Design review: an antibody Fv against a Lactiplantibacillus plantarum Xre family prophage protein

The target is an Xre family prophage protein from Lactiplantibacillus plantarum.

Target sequence: MAKNTAMIIAENIRIQMAINNIHVTDMANNIGISRNTITNLKSGRMKMIQIRTLENVANYFEITVGELVTEHHLGVS

Starting Fv, numbered sequentially along each chain: VH: EVQLVESGGGLVQPGGSLRLSCAASGFTFDMYAMSWVRQAPGKGLEWVSVIYVGGNTYYADSVKGRFTISRHNSKNTLYLQMNSLRAEDTAVYYCARTRFTFFVWGQGTTVTVSS VL: DIVMTQSPSFLSASVGDRVTITCRASQGIAIKRLAWYQQKPGKAPKLLIYATSNLESGVPSRFSGSGSGTEFTLTISSLQPEDFATYYCQQADSGDSWTFGQGTKLEIK

This is the structural model for those sequences.
């Protein structure tokens, strides 16, 4: 069953938060978006995401928007 | 190409004030946290302060209450307001684009606090 | 704050030598949070290694990093004349402080 884009973004955000030991409160404050928005992004509940929000999240994790929206496969970092 | 150019350094008396500026180019300034890092003559590196995109600021204990970091996103400029300066603040001050894992550095501006 | 202690503080070695610099943290740190910098006299620091072992683009393959927990190393497998510099380890704690080791000055010969 193919994952939708929101689920792919959510998984990538959770991975990046775990790798970098980042908590929701710090991420929210440092990017300038609400804790609720981050929680919804992490869970795949966001149906609409502003392009600017995606750019800010990707930049915060030091990855591209393309990487943020792409499903990871084994051996790809 | 990322460029960070610091200015505003100079000679100042103890107890005085000085404002450093850092002009940024080659990247989208308002998407990055920015820091100041300093190096006293013949000494190691010391992180001074960070300002995040969301506006949160953090300071090293040695400067807390005396220094204020700020930014003007439309001018691509980072600032450090330094008050109540001490001889111990004498250093090269580097502007840095801040990441969790590493810094991208400017070339530095020298602050000398001396009678 | 996490204290980073480097050893040795000063090192003299010959071209071609294998050199190892150690950085010890006062408490355990995540491997993503450790970096190494090279600084030549009169210049800003330059990133060599991020996330403990990842070589920055353009850095020669003779540089490598390793470690976990409280002990991390930078190794130069065959020292070159241009490697004369001071080397710093650095950790990032939760994004609200960064600390550096005191530095290791490496002299050739």
């Amino acid at each position: 069953m193919a994952k939708n884009t929101a689920m792919i973004i959510a998984e990538n955000i959770r991975i990046q938060m775990a790798i970098n030991n980042i908590h929701v409160t710090d991420m929210a404050n440092n990017i300038g978006i609400s804790r609720n928005t981050i929680t919804n992004l992490k869970s795949g509940r966001m149906k609409m995401i502003q392009i600017r929000t995606l750019e800010n999240v990707a930049n915060y994790f030091e990855i591209t928007v393309g990487e943020l929206v792409t499903e990871h496969h084994l051996g790809v970092s | 190409e990322v460029q960070l150019v610091e200015s505003g350094g100079g000679l100042v008396q103890p107890g005085g004030s000085l404002r450093l500026s850092c002009a940024a180019s080659g990247f989208t300034f308002d998407m990055y946290a920015m820091s100041w890092v300093r190096q006293a003559p013949g000494k190691g590196l010391e992180w001074v302060s960070v300002i995040y995109v969301g506006g949160n600021t953090y300071y090293a204990d040695s400067v807390k209450g005396r220094f204020t970091i700020s930014r003007h996103n439309s001018k691509n400029t980072l600032y450090l307001q330094m008050n109540s300066l001490r001889a111990e603040d004498t250093a090269v001050y580097y502007c840095a684009r801040t990441r969790f894992t590493f810094f991208v550095w400017g070339q530095g501006t020298t602050v000398t606090v001396s009678s | 704050d996490i204290v980073m202690t480097q050893s040795p503080s000063f090192l003299s070695a010959s071209v071609g030598d294998r050199v190892t610099i150690t950085c010890r943290a006062s408490q355990g740190i995540a491997i993503k949070r450790l970096a190494w910098y090279q600084q030549k006299p009169g210049k800003a620091p330059k990133l060599l290694i991020y996330a403990t072992s990842n070589l920055e683009s353009g850095v020669p393959s003779r540089f490598s990093g390793s470690g976990s927990g409280t002990e991390f190393t930078l190794t130069i497998s065959s020292l070159q004349p241009e490697d004369f510099a001071t080397y710093y380890c650095q950790q990032a704690d939760s994004g609200d402080s960064w600390t550096f080791g005191q530095g290791t000055k490496l002299e050739i010969k």

Every structure and binding outcome described here is a computational prediction, not a measurement.

Trial 1. VH Gly54Arg/Asn56Arg is computed to be unfavorable relative to the starting design, the first template. In the template's CDR-H2, Gly54 makes a backbone-to-backbone hydrogen bond with target Asn30, and VH Asn56 rests against target Asn29. The variant has no reliable docked structure. Two long cationic side chains may be hard to fit where the backbones come so close.

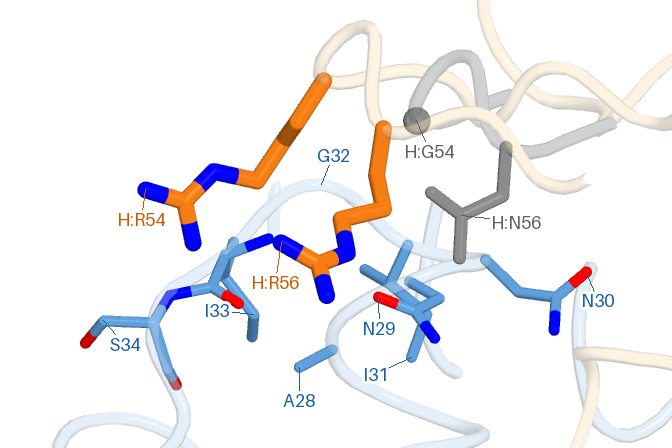
VH Gly54Arg/Asn56Arg near target Asn29 and Asn30, with old side chains gray, new ones orange and target residues blue. Here and below, any dashes link polar atoms that lie close in one sampled model; the discussion ignores those that don't recur across predictions.

Trial 2. With VH Val53Gln/Tyr58Ala/Phe100Gly and VL Lys32Thr, computed binding goes down. VH Val53 had a backbone hydrogen bond to target Asn30, while VH Tyr58 and VL Lys32 only grazed the target. In CDR-H3, Phe100 lay against target Tyr60 and bonded to Glu62 through its backbone. Glycine removes the ring and loosens the loop, a plausible cost, though the variant cannot be placed with confidence.

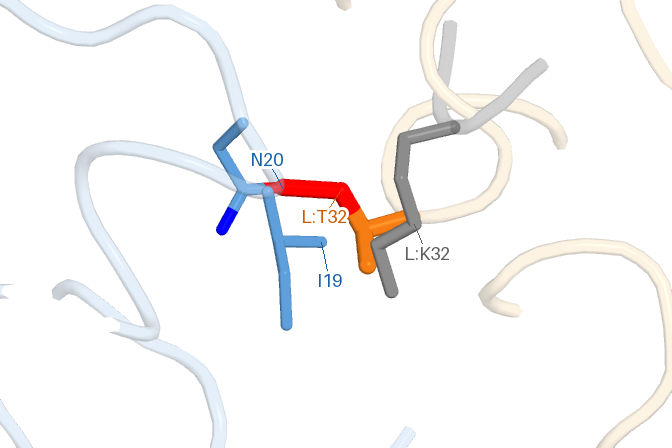
VL Lys32Thr beside target Ile19 and Asn20.

Trial 3. VH Asp30Asn/Tyr52Leu/Gly54Tyr/Arg99Asp is expected to be a weaker binder. Neutralizing VH Asp30 forfeits its salt bridge with target Arg52, and Arg99Asp puts an acid where arginine lay against target Glu62. Both CDR-H2 mutations alter residues touching target Asn30. No dependable complex emerges, so charge mismatch is only a likely contributor.

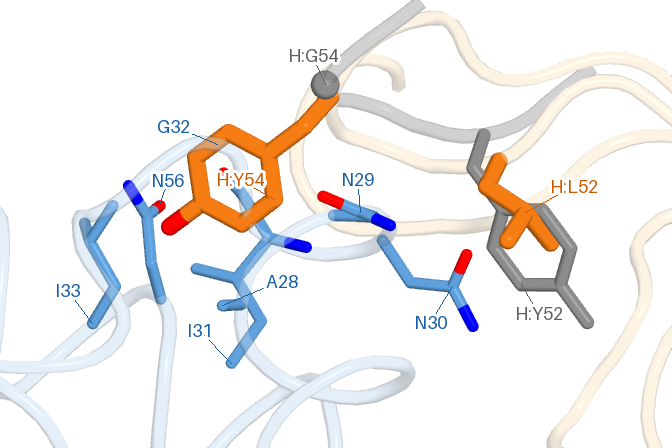
VH Gly54Tyr/Tyr52Leu near target Asn29, Asn30 and Ile31, with the variant overlaid on the template's pose.

Trial 4. Predicted affinity decreases for VH Met31Leu/Phe100Ile/Phe103Arg. Met31, in CDR-H1, lay against target Glu55 and Asn59, with a backbone hydrogen bond to the latter. The first two mutations keep hydrophobic character, whereas the third adds charge at a position with no consistent target contact. The binding mode is uncertain, and the three effects cannot be separated.

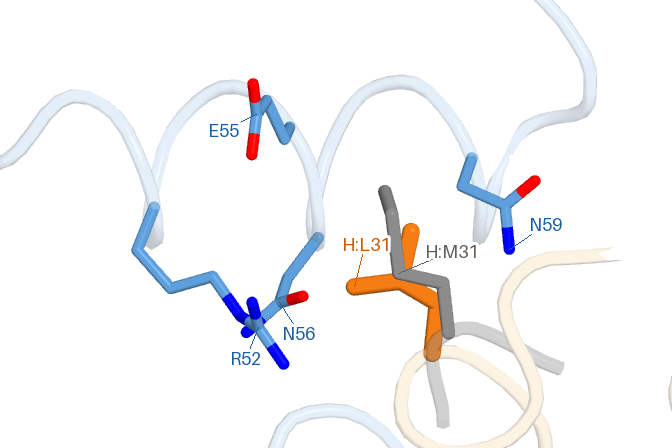
VH Met31Leu among target Arg52, Glu55, Asn56 and Asn59.

Trial 5. VH Asp30Glu/Met31Thr/Gly54Gln/Phe100Val is expected to reduce affinity. Glutamate keeps the charge facing target Arg52 but changes its reach. Threonine and valine offer less surface to target Asn59 and Tyr60, respectively, and glutamine adds bulk by target Asn30. Any of these could matter, as the new contacts are unresolved.

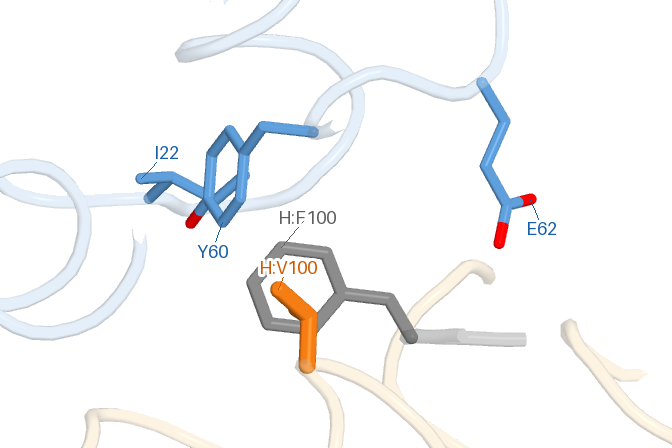
VH Phe100Val near target Ile22, Tyr60 and Glu62.

Trial 6. The combination of VH Tyr52Phe/Gly54Lys/Tyr58Val and VL Arg33Lys is computed to be unfavorable. All three VH positions border target Asn30, and VL Arg33, in CDR-L1, had a hydrogen bond to the backbone of target Asn20. No trustworthy structure results. Even the conservative swaps remove hydrogen-bonding groups, and VH position 54 again takes a large side chain.

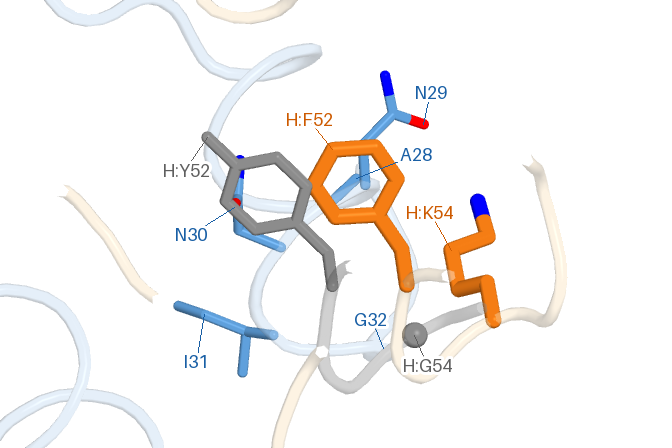
VH Gly54Lys/Tyr52Phe around target Asn29, Asn30 and Ile31.

Trial 7. For VH Tyr52Gly/Val53Phe/Gly54Asn with VL Arg33Asp, predicted affinity decreases. Three consecutive residues that held target Asn30 change together, and aspartate cannot donate the hydrogen bond that VL Arg33 gave to the backbone of target Asn20. Disturbing two separate patches may be why the variant finds no convincing placement.

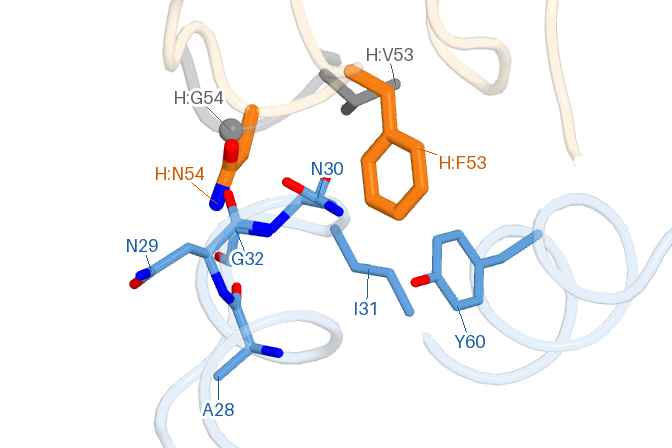
VH Gly54Asn/Val53Phe near target Asn30, Ile31 and Tyr60, with the variant superposed on the template's pose.

Trial 8. VH Val53Ile/Asn56Asp/Arg99Ser is expected to be a weaker binder. Isoleucine adds only one carbon beside target Asn30, but aspartate brings a charge up to target Asn29, and serine removes the positive charge next to target Glu62. The docking is unreliable, so an electrostatic explanation remains an inference.

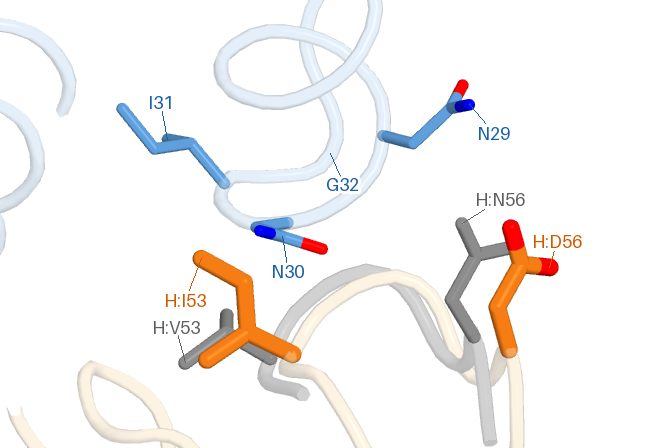
VH Val53Ile/Asn56Asp by target Asn29, Asn30 and Ile31, with the variant laid over the template's pose.

Trial 9. Computed binding goes down with VH Tyr32Asn/Arg99Lys/Phe100Gln/Phe102Tyr. The mutations remove the rings that met target Asn59 and Tyr60, those of VH Tyr32 and Phe100. Lysine preserves the charge by target Glu62, and VH Phe102 had no regular contact. Lost packing is a possible cause, but there is no firm structure to check it against.

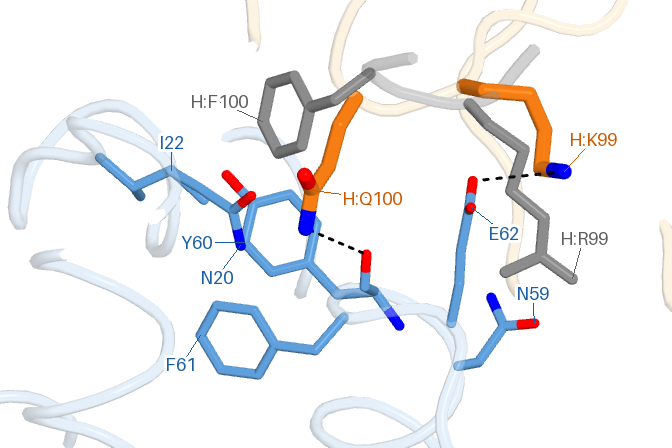
VH Phe100Gln/Arg99Lys near target Asn59, Tyr60 and Glu62.

Trial 10. VH Met31Leu/Phe100Ile with VL Lys32Arg/Asp96Lys is expected to enhance affinity greatly, and becomes the template. VL Lys32 only brushed target Asn20, whereas arginine lies against Ile19, hydrogen bonds to the Phe61 backbone and forms a salt bridge with Glu62. In CDR-L3, Asp96 had no consistent partner, and lysine now pairs with target Asp26. VH Leu31 and Ile100 keep their backbone bonds to target Asn59 and Glu62, though Leu31 packs less than methionine did and Ile100 meets target Ile22 instead of Tyr60. VH Tyr52 gains contact with target Tyr60, and VH Val53 with target Ile31. The same VH pair appeared in trial 4, which suggests that the VL salt bridges drive the gain, although that comparison is clouded by its extra Phe103Arg.

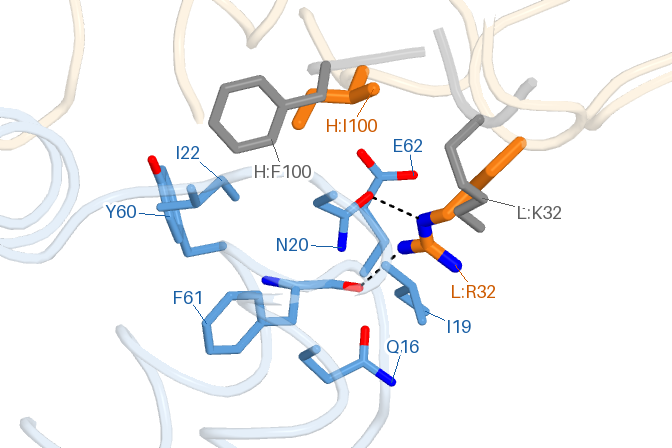
VH Phe100Ile and VL Lys32Arg near target Ile19, Ile22, Phe61 and Glu62.

Trial 11. With VH Leu31Val/Arg99Val and VL Ser94Pro, predicted affinity decreases sharply. In the template, VH Arg99 hydrogen bonds to target Asn59 and lies against Glu62, and valine offers neither its polar group nor its reach. VH Leu31 also bonded to target Asn59, through its backbone. VL Ser94 scarcely touched target Asn21, but proline could reshape CDR-L3, which carries Lys96. No credible complex is obtained.

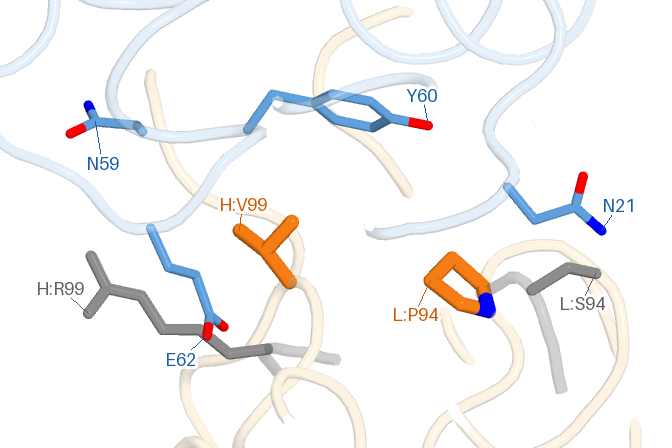
VH Arg99Val and VL Ser94Pro with target Asn21, Asn59 and Glu62.

Trial 12. VH Leu31Gln/Tyr52Gln/Ile100Arg is computed to be strongly unfavorable. VH Gln31 hydrogen bonds to target Glu55 but drops the backbone bond to Asn59, and VH Gln52 keeps target Asn30 but loses Tyr60. VH Arg100 retains the old contacts and adds target Asn20 and Tyr60. Elsewhere, VH Val53 leaves target Ile31, VH Asn56 trades its hydrogen bond to target Asn30 for one to the Asn29 backbone, and VL Ser94 bonds to target Asn30. The new polar contacts apparently fail to offset a less snug CDR-H1 and CDR-H2.

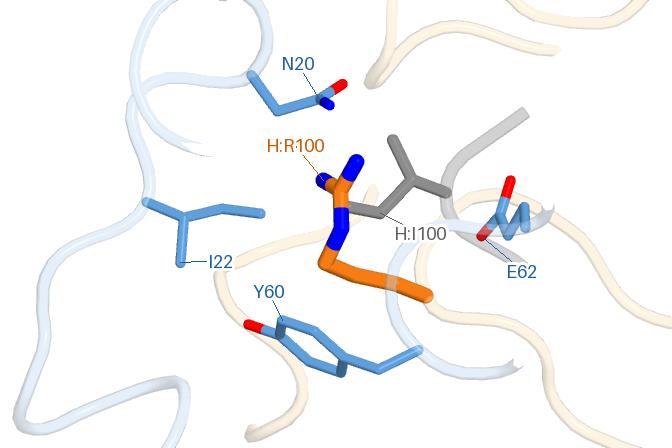
VH Ile100Arg among target Asn20, Ile22, Tyr60 and Glu62.

Trial 13. VH Leu31Phe/Gly54Ala with VL Arg32Pro is expected to be a much weaker binder. VH Phe31 spreads over target Arg52, Asn56 and Asn59 but lacks the backbone bond to Asn59. VH Ala54 shifts its backbone bond from target Asn30 to Asn29, hinting that even a methyl displaces the loop. VL Pro32 merely rests on target Asn20, giving up Ile19, Phe61 and the Glu62 salt bridge, which may be the largest cost.

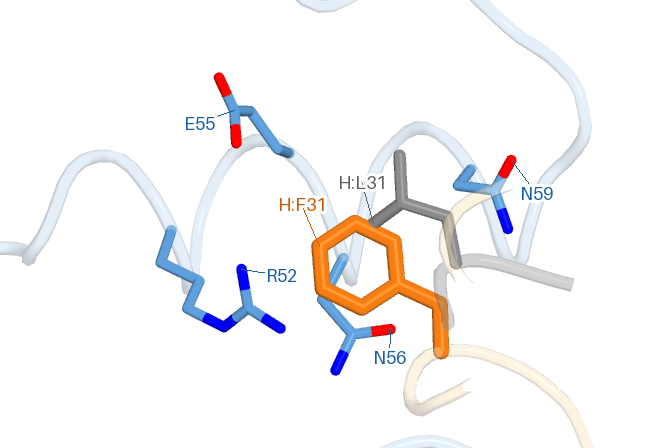
VH Leu31Phe against target Arg52, Glu55, Asn56 and Asn59.

Trial 14. Computed binding goes up with VH Val53Asn/Ile100Lys/Thr101Tyr, and all three mutations enter the template. VH Asn53 keeps valine's contact with target Ile31 and adds a hydrogen bond to target Asn56. VH Lys100 leaves target Ile22 but retains the backbone bond to Glu62, adding a salt bridge to it and a hydrogen bond to target Asn20. VH Tyr101 hardly reaches target Glu62, which threonine held by two hydrogen bonds. VL Arg32 gains a bond to the target Ile19 backbone. The new polar links seem to outweigh the losses, though this trial cannot apportion credit.

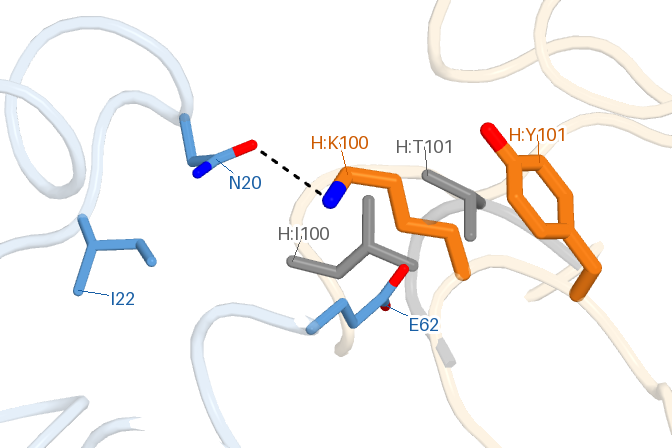
VH Ile100Lys/Thr101Tyr near target Asn20, Ile22 and Glu62.

Trial 15. VH Tyr32Lys/Tyr52Arg/Asn53Ser/Arg99Gly is expected to reduce affinity substantially. VH Tyr32 and Arg99 both engaged target Asn59, VH Tyr52 spanned target Asn30 and Tyr60, and VH Asn53 bonded to target Asn56. Replacing contacts in all three VH loops at once probably explains why the Fv no longer docks with confidence.

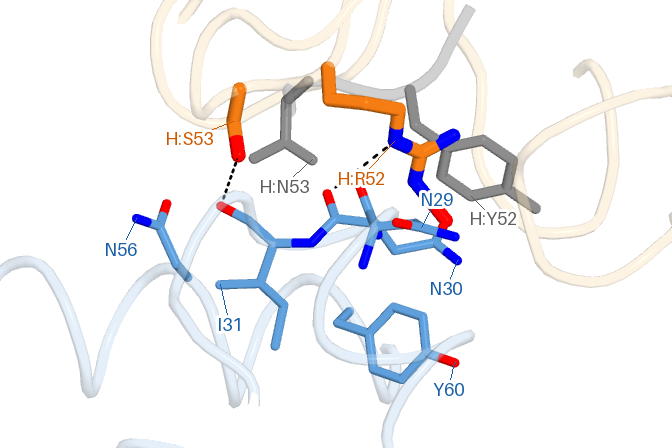
VH Tyr52Arg/Asn53Ser near target Asn30, Ile31, Asn56 and Tyr60.

Trial 16. Predicted affinity decreases steeply for VH Leu31Glu/Gly54Asn/Asn56His with VL Arg32Trp. In this template, VH Leu31 nestles among target Arg52, Glu55, Asn56 and Asn59, where glutamate might be repelled by Glu55. VH Gly54 and Asn56 both bonded to target Asn30, and VL Arg32 to the target Ile19 backbone. The variant's position is too uncertain to show which change matters most.

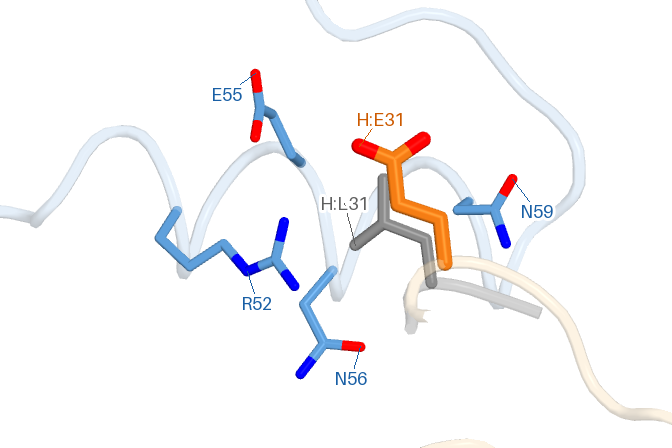
VH Leu31Glu among target Arg52, Glu55, Asn56 and Asn59, with the variant overlaid on the template's pose.

Trial 17. VH Lys100Ile/Tyr101Thr is computed to be favorable and becomes the template. VH Ile100 gives up lysine's links to target Asn20 and Glu62, apart from the backbone bond to Glu62, while VH Thr101 regains backbone and side-chain hydrogen bonds to that glutamate. VL Arg32 leaves target Ile19 and recovers its Glu62 salt bridge, suggesting that lysine had competed with it. VH Tyr32 gains a hydrogen bond to target Asn59. This design differs from that of trial 10 only by VH Val53Asn, so asparagine accounts for the predicted gain between them.

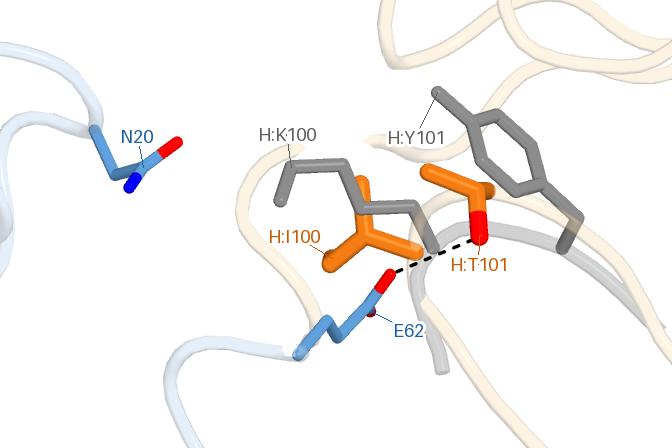
VH Lys100Ile/Tyr101Thr beside target Asn20 and Glu62.

Trial 18. With VH Asn53Val/Arg99Gly and VL Ala92Ser, computed binding goes down by a wide margin. VH Val53 still touches target Ile31 but cannot hydrogen bond to target Asn56. VH Gly99 loses arginine's bond to target Asn59 and only skims Glu62. Neither residue at VL position 92 makes a lasting contact, so the two VH losses are the likelier cause.

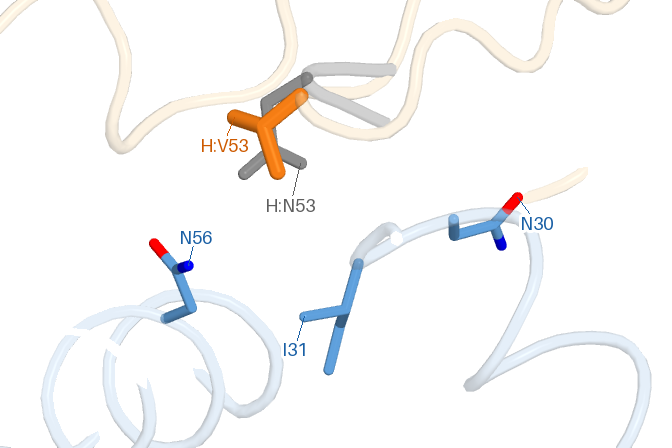
VH Asn53Val near target Asn30, Ile31 and Asn56.

The best design is that of trial 17, carrying VH Met31Leu/Val53Asn/Phe100Ile and VL Lys32Arg/Asp96Lys. Its interface is modelled with confidence, and it is expected to be a much stronger binder than the starting Fv.

Final sequences: VH: EVQLVESGGGLVQPGGSLRLSCAASGFTFDLYAMSWVRQAPGKGLEWVSVIYNGGNTYYADSVKGRFTISRHNSKNTLYLQMNSLRAEDTAVYYCARTRITFFVWGQGTTVTVSS VL: DIVMTQSPSFLSASVGDRVTITCRASQGIAIRRLAWYQQKPGKAPKLLIYATSNLESGVPSRFSGSGSGTEFTLTISSLQPEDFATYYCQQADSGKSWTFGQGTKLEIK

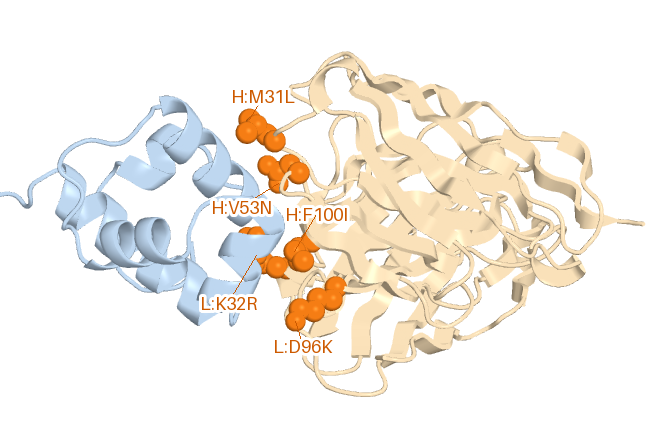
The final complex, with the target pale blue, the binder pale orange and side chains that differ from the start as orange spheres.

The predictions favor a binder that pairs the target's exposed charges: VL Arg32 with Glu62, VL Lys96 with Asp26, and VH Asp30 with Arg52. Target Glu62, in a loop, is the hub. It also takes hydrogen bonds from the backbone of VH Ile100 and from the small hydroxyl-bearing VH Thr101, an arrangement preferred to lysine and tyrosine there.

The target's helical asparagines call for closely fitted polar partners. Target Asn59 is held by VH Tyr32, VH Arg99 and the backbone of VH Leu31, whose aliphatic side chain lies along the helix. Target Asn56 favors an amide at VH position 53, the only mutation whose benefit is isolated. Target Asn30 is met by the VH Gly54 backbone, VH Asn56 and VH Tyr58, with the VH Tyr52 ring bridging to target Tyr60.

The predictions argue against adding a side chain at VH Gly54, replacing VH Tyr52 or Arg99, or removing the charge of VL Arg32. Every such variant is computed to bind more weakly, though each carries other mutations too, so these are cautions rather than separately established effects.